Mutating a minibinder against copper resistance protein C

The target was copper resistance protein C from Alteromonadaceae.

Target sequence: MLKRAALLTVLSLFFATSALAHTSLKTSEPEAGAMLMSSPETLTLNWGSAVNPISVKVKDASGQPVDFSFSPSSEASESFSWSLPSLKPGQYTVSWVAMGKDAHKIQGDFGFMVH

Starting binder: SNDEEARALRILYLRQALLYRAELEELREAKARGEEDVDEEIEILEDLINFIEFVIAEQPDPEDVRQARREVEEYLAALRAV

Predicted starting complex, target first:
């Protein structure tokens, strides 16, 4: 019992440290909840520390994907940008998944509107 | 040193990839049983694993792979015994 508890504690320290290395999306352009008067030319995501984006998706109000050239980069950074195609007026949702420096998954989403 | 830190990070990445593979297997089994709403998480795990393996594939040290595998197998076995 004590030996198993000690083993679990050691293994948990190996795998559970990601909660202390808090990394979240700091800012974005478009900003979360932005109401834009024209189609944004780029999507920029800024995190509080260096990450590797694994998946970034943009969907319109109907849930249809917006096609843009996302590919993962082997180098971590606090900031990444992608060119966007012309967006029709409407509501959009950005969903992202990134890997922190300890290989833990972080993810989030936000919306913006084009008028 | 930077070399020692880089090796430690690779081992951590290898461990995390093995854990994601175990989770992915569980989700695939759940999908086979008919559980809904697992496709997106499956895709995310596949992308994470592929990325980790891409980043470390050109420099795998067999000793690091064996160490990561031992650590993960011990961890999963301990969870199963509890």
């Amino acid at each position: 019992m004590l030996k198993r508890a000690a083993l679990l504690t050691v293994l948990s320290l190996f795998f559970a440290t990601s909660a202390l290395a808090h990394t979240s999306l700091k800012t974005s352009e478009p900003e979360a909840g932005a109401m834009l008067m024209s189609s944004p030319e780029t999507l920029t995501l800024n995190w509080g520390s260096a990450v590797n984006p694994i998946s970034v998706k943009v969907k319109d109000a109907s849930g249809q994907p917006v096609d843009f050239s996302f590919s993962p980069s082997s180098e971590a950074s606090e900031s990444f940008s992608w060119s966007l195609p012309s967006l029709k007026p409407g509501q959009y949702t950005v969903s992202w998944v990134a890997m922190g420096k300890d290989a833990h998954k972080i993810q989030g989403d936000f919306g913006f509107m084009v008028h | 040193s930077n070399d020692e830190e880089a090796r430690a990070l690779r081992i951590l990445y290898l461990r995390q990839a093995l854990l994601y593979r175990a989770e992915l297997e569980e989700l695939r089994e759940a999908k086979a049983r008919g559980e809904e709403d697992v496709d997106e998480e499956i895709e995310i795990l596949e992308d994470l694993i592929n990325f980790i393996e891409f980043v470390i594939a050109e420099q795998p040290d067999p000793e690091d792979v064996r160490q990561a595998r031992r650590e993960v197998e011990e961890y999963l076995a301990a969870l199963r015994a509890v």

All structures and binding effects here were computed, and none should be taken as an experimental finding.

Round 1 changed the binder's glutamine 16 to phenylalanine and isoleucine 52 to leucine. Gln16, in the first helix, had rested on target Ala103, and Ile52, in the second, on target Met99. Carrying both, the design was predicted to bind about as well as the start, which remained the baseline. Phe16 added target His104 and Leu52 kept Met99, but the pose shifted and binder Phe51 lost target Ser74, so gains and losses may have cancelled.

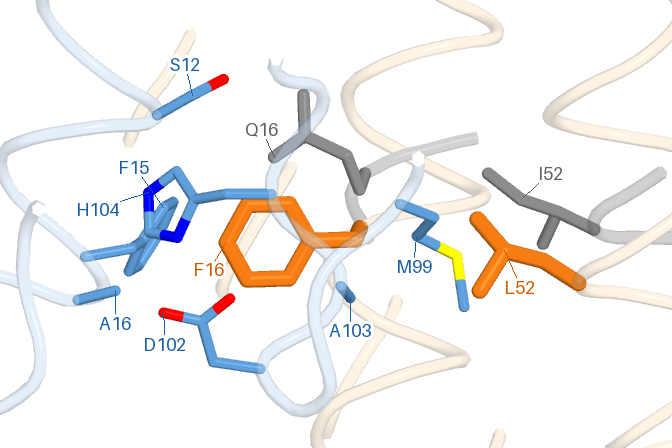
Glutamine 16 to phenylalanine and isoleucine 52 to leucine near target Met99, Ala103 and His104, with old side chains gray, new ones orange and target residues blue. These views use one predicted model apiece and draw its polar contacts as dashes; the discussion ignores those that don't recur across predictions.

Round 2 paired phenylalanine 51 to valine with isoleucine 52 to leucine. Beside Ile52 in the second helix, Phe51 had spanned target Asn52, Ile54, Pro72, Ser74 and Met99. In a word, the prediction was worse, and by a wide margin. No reliable complex emerged. Since Leu52 had been tolerated in round 1, I suspected the lost ring, although valine was never tried alone.

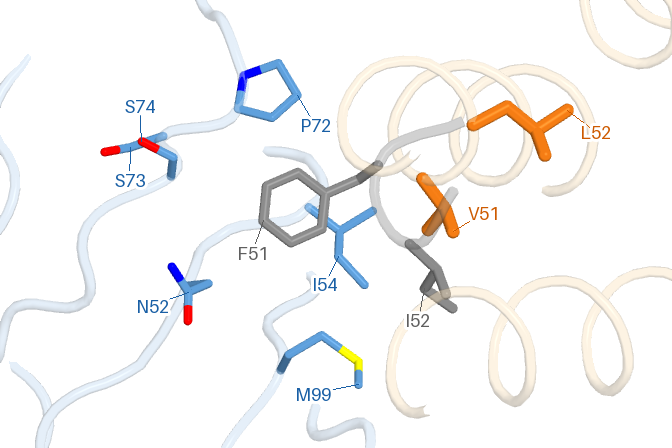
Phenylalanine 51 to valine and isoleucine 52 to leucine, with target Asn52, Ile54, Pro72 and Met99.

Round 3 took alanine 78 to valine, at a third-helix position with no lasting target contact. Following the mutation, modelled binding was essentially unaltered. Val78 reached target Leu7, but this small hydrophobic contact apparently added little, and it was not kept.

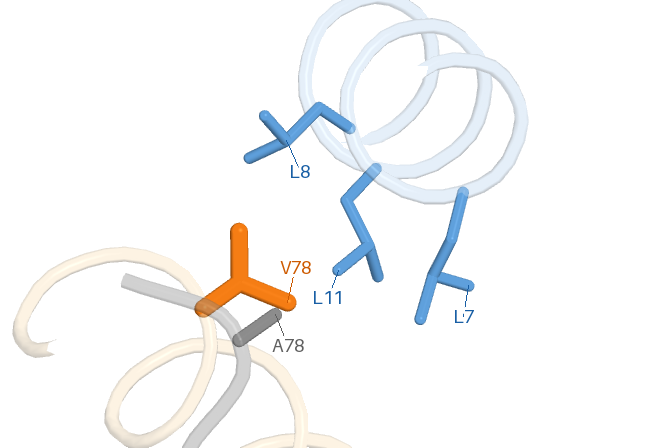
Alanine 78 to valine, with target Leu7, Leu8 and Leu11.

Round 4 combined tyrosine 75 to phenylalanine and leucine 79 to valine, both in the third helix and neither steadily touching the target. The pair left the modelled binder about as sticky as before. Phe75 grazed target Leu11 and Ser12, and Val79 grazed target Leu8, probably too lightly to matter. Binder Leu48 also lost target Met99.

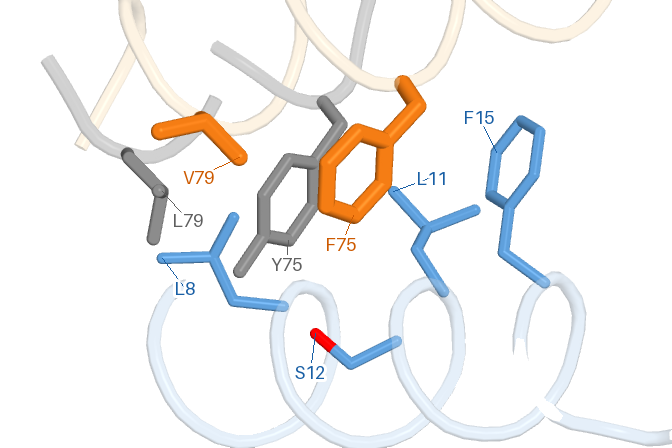
Tyrosine 75 to phenylalanine and leucine 79 to valine, with target Leu8, Leu11, Ser12 and Phe15.

Round 5 tried phenylalanine 54 to leucine with tyrosine 75 to leucine. Phe54, in the second helix, had only brushed target Ser74, while Tyr75 had no stable partner. Predicted affinity came out flat. In a shifted pose, Leu54 made no regular contact, while binder Leu75 and Leu79 met target Phe15 and Leu11, respectively. Extra packing on this target helix again seemed to buy little.

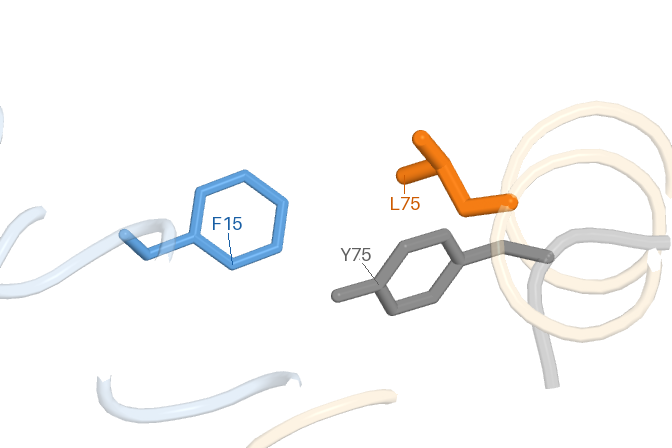
Tyrosine 75 to leucine beside target Phe15, with the old binder superposed on the new pose.

Round 6 changed glutamate 71 to glutamine, removing a third-helix charge that had no steady target partner. The resulting binder was predicted to be much like the baseline. Gln71 stayed unengaged too, and new contacts from binder Tyr75 to target Phe14 and binder Val82 to target Leu7 brought no evident benefit.

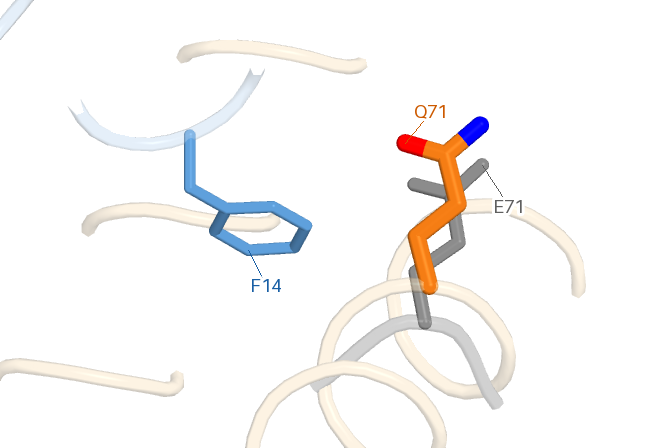
Glutamate 71 to glutamine, with target Phe14.

Round 7 took tyrosine 13 to histidine and tyrosine 20 to proline, both in the first helix. Tyr13 had lain against target Met99 and Ala103, and Tyr20 had hydrogen-bonded to the target backbone at Ala103 and Lys105. The computed verdict was much worse, with no dependable pose. Proline cannot supply those bonds and tends to break helices, making it the likelier culprit, though the two mutations were not separated.

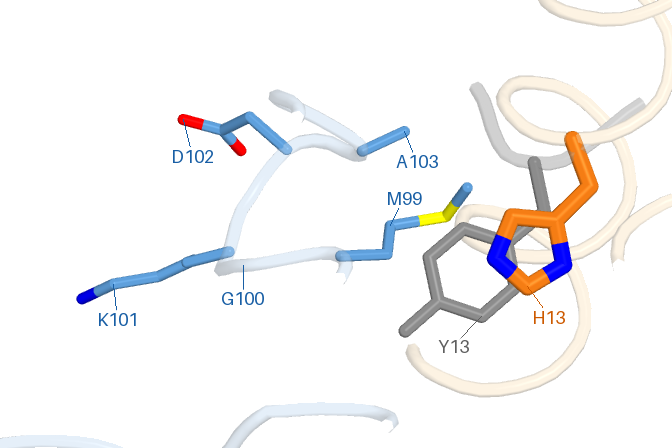
Tyrosine 13 to histidine, with the target stretch from Met99 to Ala103.

Round 8 changed only phenylalanine 51 to asparagine, replacing the ring that covered the target patch around Ile54, Pro72 and Met99. Predicted binding was reduced. The pose moved, and Asn51 retained only target Ile54. A small polar side chain presumably could not cover this broad, largely nonpolar surface.

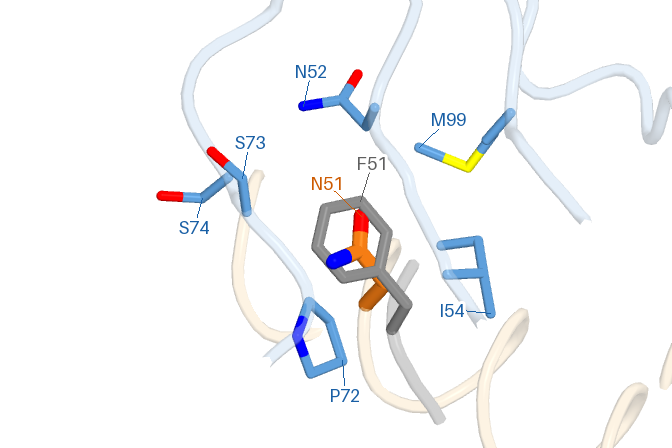
Phenylalanine 51 to asparagine, with target Asn52, Ile54, Pro72, Ser74 and Met99.

Round 9 combined leucine 19 to proline with leucine 48 to phenylalanine. Leu19, in the first helix, had no settled target contact, whereas Leu48, in the second, sat on target Ile54, Met99 and Lys105. Together they made the modelled binder less sticky. Phe48 kept those partners and added target His104, but the pose shifted. Binder Tyr20 lost its bond to target Ala103 while gaining packing on Lys105, and binder Ile52 left target Met99. A proline-distorted helix or crowding by the ring could have been responsible.

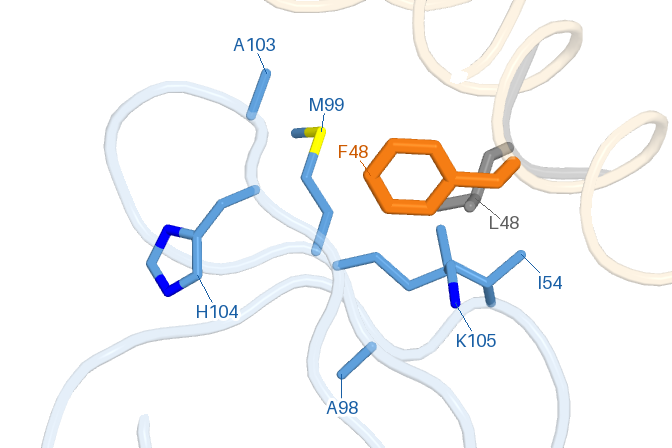
Leucine 48 to phenylalanine, with target Ile54, Met99, His104 and Lys105.

Round 10 brought phenylalanine 51 to tyrosine, on the target's Ile54 patch, and alanine 81 to tryptophan, at an unengaged third-helix position. Computed affinity held level. Tyr51 preserved most of the packing and hydrogen-bonded to target Asn52 and the backbone of Ser73. Trp81 found no partner, and binder Leu48 lost target Met99. The new bonds may only have repaid the cost of taking the hydroxyl out of water.

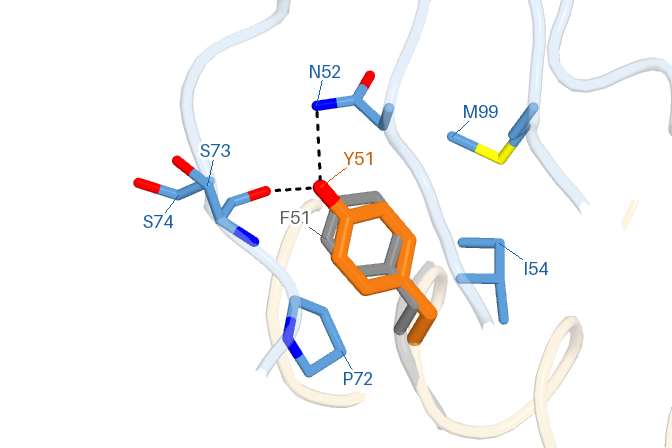
Phenylalanine 51 to tyrosine, with target Asn52, Ile54, Pro72, Ser73 and Met99.

Round 11 changed tyrosine 20 to phenylalanine, removing the hydroxyl that bonded to the target backbone, and phenylalanine 51 to tryptophan, enlarging the ring on the Ile54 patch. With both, the design was expected to bind much as the baseline did. In a shifted pose, Phe20 lay on target Met99 and Lys105, Trp51 kept the old partners except Ser74, and binder Leu48 gained target Val97. Packing appeared able to stand in for the hydrogen bonds.

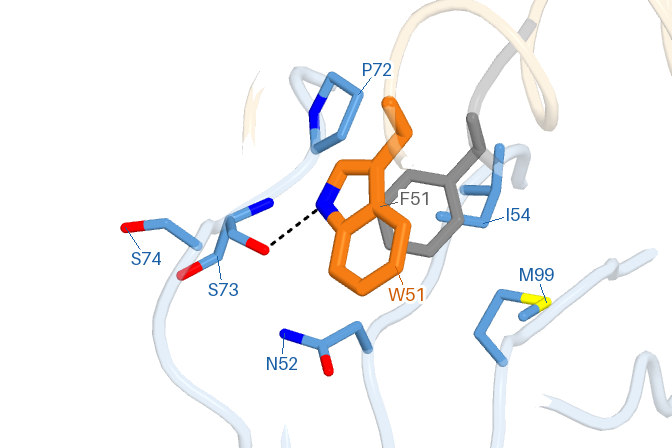
Phenylalanine 51 to tryptophan, with target Asn52, Ile54, Pro72 and Met99.

Round 12 joined leucine 9 to tryptophan with alanine 78 to valine. Leu9, in the first helix, had just skimmed target Lys101, and Ala78 had no regular partner. I would call the prediction neutral. Trp9 only brushed target Lys101 and Asp102, probably burying little of its ring. Val78 again met target Leu7, and binder Tyr75 met target Phe14.

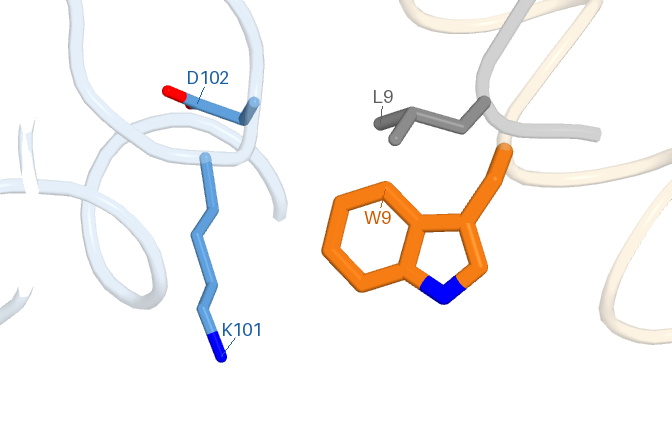
Leucine 9 to tryptophan, with target Lys101 and Asp102.

Round 13 reversed a first-helix charge, arginine 7 to glutamate, at a position with no persistent target contact. Afterwards, modelled binding was about the same. The pose moved, but Glu7 also stayed clear of the target, which probably explained the indifference.

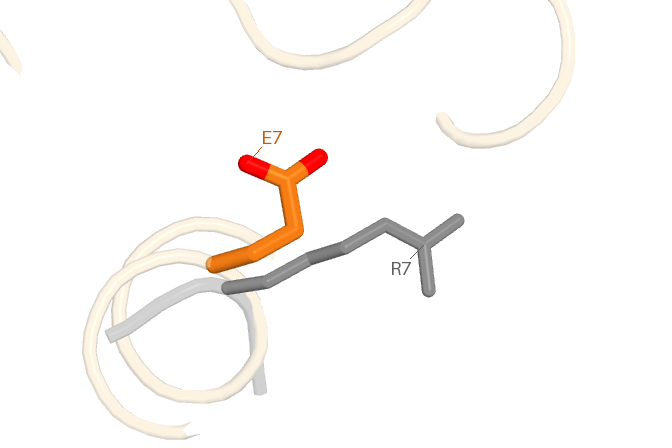
Arginine 7 to glutamate, with the old binder superposed on the new pose and no target residue near enough to draw.

Round 14 tried tyrosine 13 to phenylalanine and leucine 48 to isoleucine. Both had touched target Met99, with Tyr13 also on Ala103 and Leu48 on Ile54 and Lys105. The modelled binder became neither more nor less sticky, so the start was still the baseline. Phe13 kept only Ala103, while Ile48 kept all of leucine's partners, as suits a conservative swap. Binder Ile44 gained target Lys105, and target Ser74 passed from binder Phe51 to Val55.

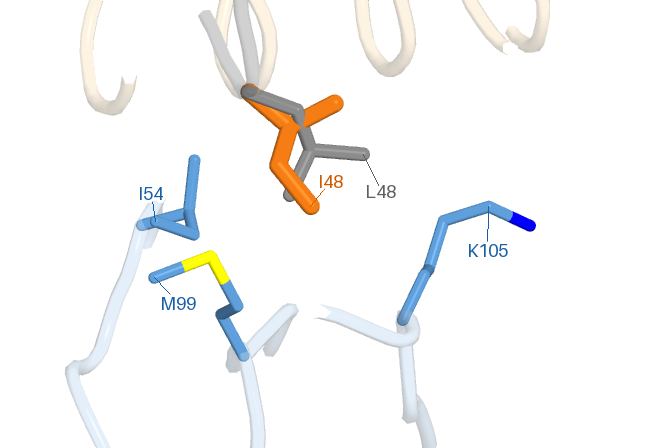
Leucine 48 to isoleucine, with target Ile54, Met99 and Lys105.

Round 15 changed tyrosine 13 to glutamine and glutamine 16 to methionine. Both had leaned on target Ala103, and Tyr13 on Met99 too. Predicted affinity went up, and this design became the baseline. Gln13 kept Ala103 and hydrogen-bonded to the backbone of target Lys101, while Met16 reached target Phe15, Ala103 and His104. As the pose shifted, binder Leu9 settled on target Lys101, binder Ile56 met target Met99, and target Ser74 again passed from binder Phe51 to Val55. An amide suits exposed loop backbone and methionine molds to uneven surfaces, but neither mutation could be credited alone.

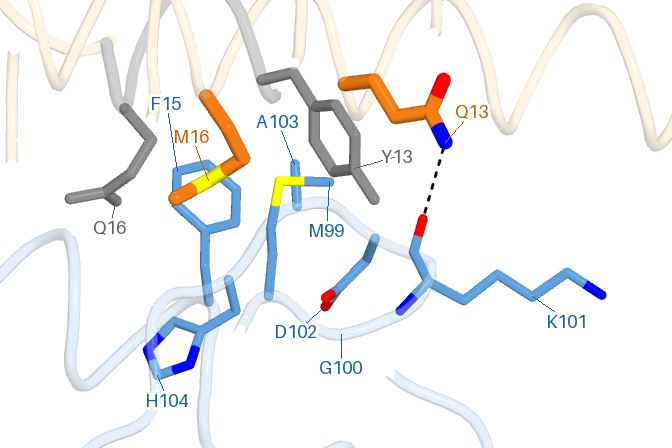
Tyrosine 13 to glutamine and glutamine 16 to methionine, with target Phe15, Lys101, Ala103 and His104.

Round 16 took leucine 12 to glutamate, where the first helix had rested on target Asp102. Carrying it, the design was predicted to be a stronger binder, and it became the baseline. Glu12 packed against target His104 and hydrogen-bonded to it, while binder Ile56 lost target Met99. The histidine interaction may have outweighed the repulsion from nearby Asp102.

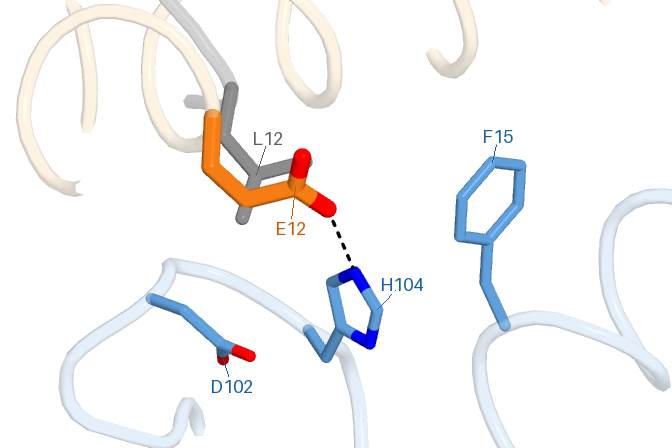
Leucine 12 to glutamate, with target Phe15, Asp102 and His104.

Round 17 tested isoleucine 52 to leucine alone, with Ile52 by then touching target Met99 and Ala103. Summed up in a word, the prediction was worse, and isoleucine stayed. Leu52 kept both partners, while binder Val55 lost target Ser74 and binder Glu12 gained packing on target Asp102. These contacts did not clearly explain the drop. Given round 1, leucine's cost may have depended on its surroundings.

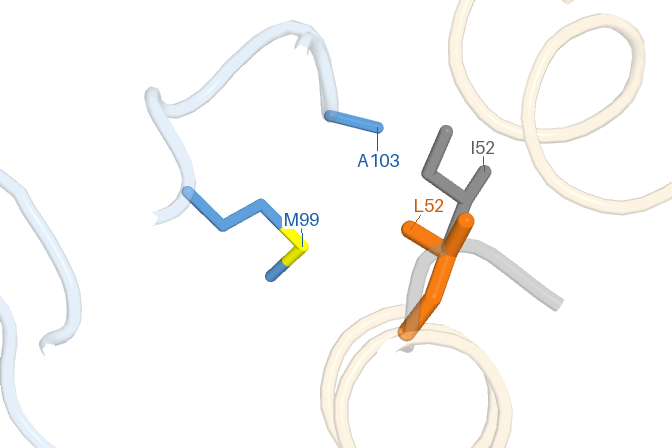
Isoleucine 52 to leucine, with target Met99 and Ala103.

Round 18 changed aspartate 37 to glycine and glutamate 58 to proline, two loop residues without steady target contacts. Following these mutations, predicted binding was enhanced, and both were carried forward. Neither new residue engaged the target, and binder Phe51 and Leu79 lost target Met99 and Leu7, respectively, so contacts did not account for the gain. The loops may have turned more comfortably, or shedding two negative charges may have helped.

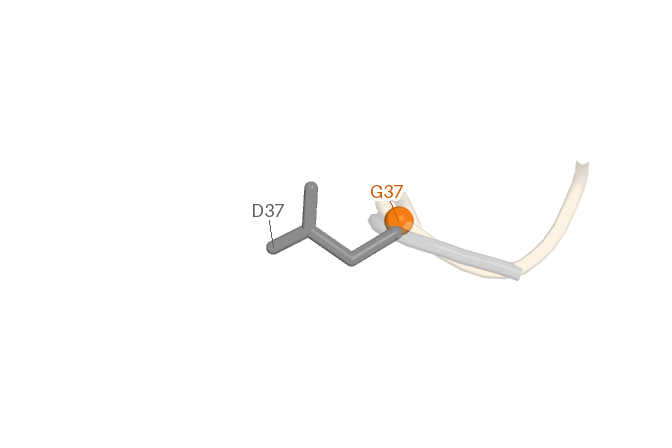
Aspartate 37 to glycine, with the old binder superposed on the new pose and no target residue within drawing range.

Round 19 took tyrosine 75 to isoleucine, with Tyr75 now lying on target Leu11 and Phe15. The modelled binder was about as sticky as the baseline, which was retained. Ile75 held neither contact, suggesting that this packing contributed little.

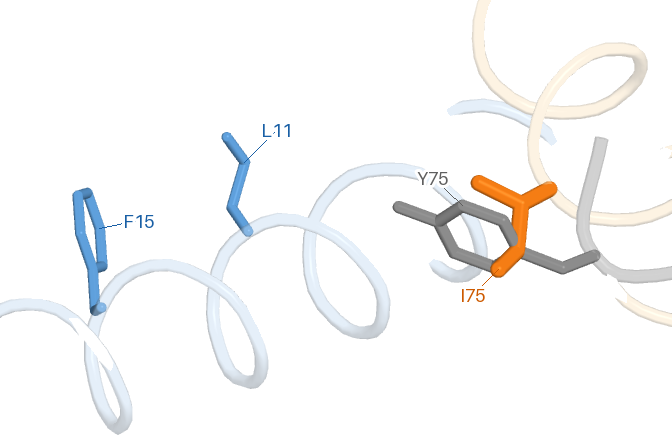
Tyrosine 75 to isoleucine, with target Leu11 and Phe15.

The best design was that of round 18, carrying Glu12, Gln13, Met16, Gly37 and Pro58. It had a confidently modelled interface and was predicted to bind far better than the start.

Final binder: SNDEEARALRIEQLRMALLYRAELEELREAKARGEEGVDEEIEILEDLINFIEFVIAPQPDPEDVRQARREVEEYLAALRAV

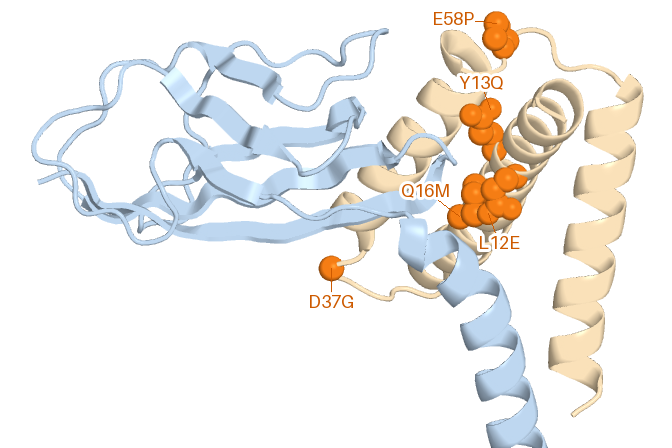
The final complex, with the target pale blue, the binder pale orange and side chains that differ from the start as orange spheres.

The predictions favored a hydrophobic second helix over target Ile54, Val97 and Met99. That meant an aromatic ring at binder position 51, leucine or isoleucine at 48, and isoleucine at 52. Binder Ile44 covered target Val97, while binder Glu40 and Glu43 formed salt bridges with target Lys57, and Glu41 with target Lys105, though these positions were never varied.

Along target Lys101 to Lys105, the models favored a more mixed first helix: Gln13 bonding to backbone, together with a flexible Met16, an aromatic residue at 20, and Glu12 against target His104, although its hydrogen bond did not persist in the final model. Glycine and proline were favored as a pair in the binder's loops, while extra third-helix packing made little predicted difference. The things to avoid were a small side chain at 51, leucine at 52 in the improved background and, less certainly, proline within the first helix or a ring at 48.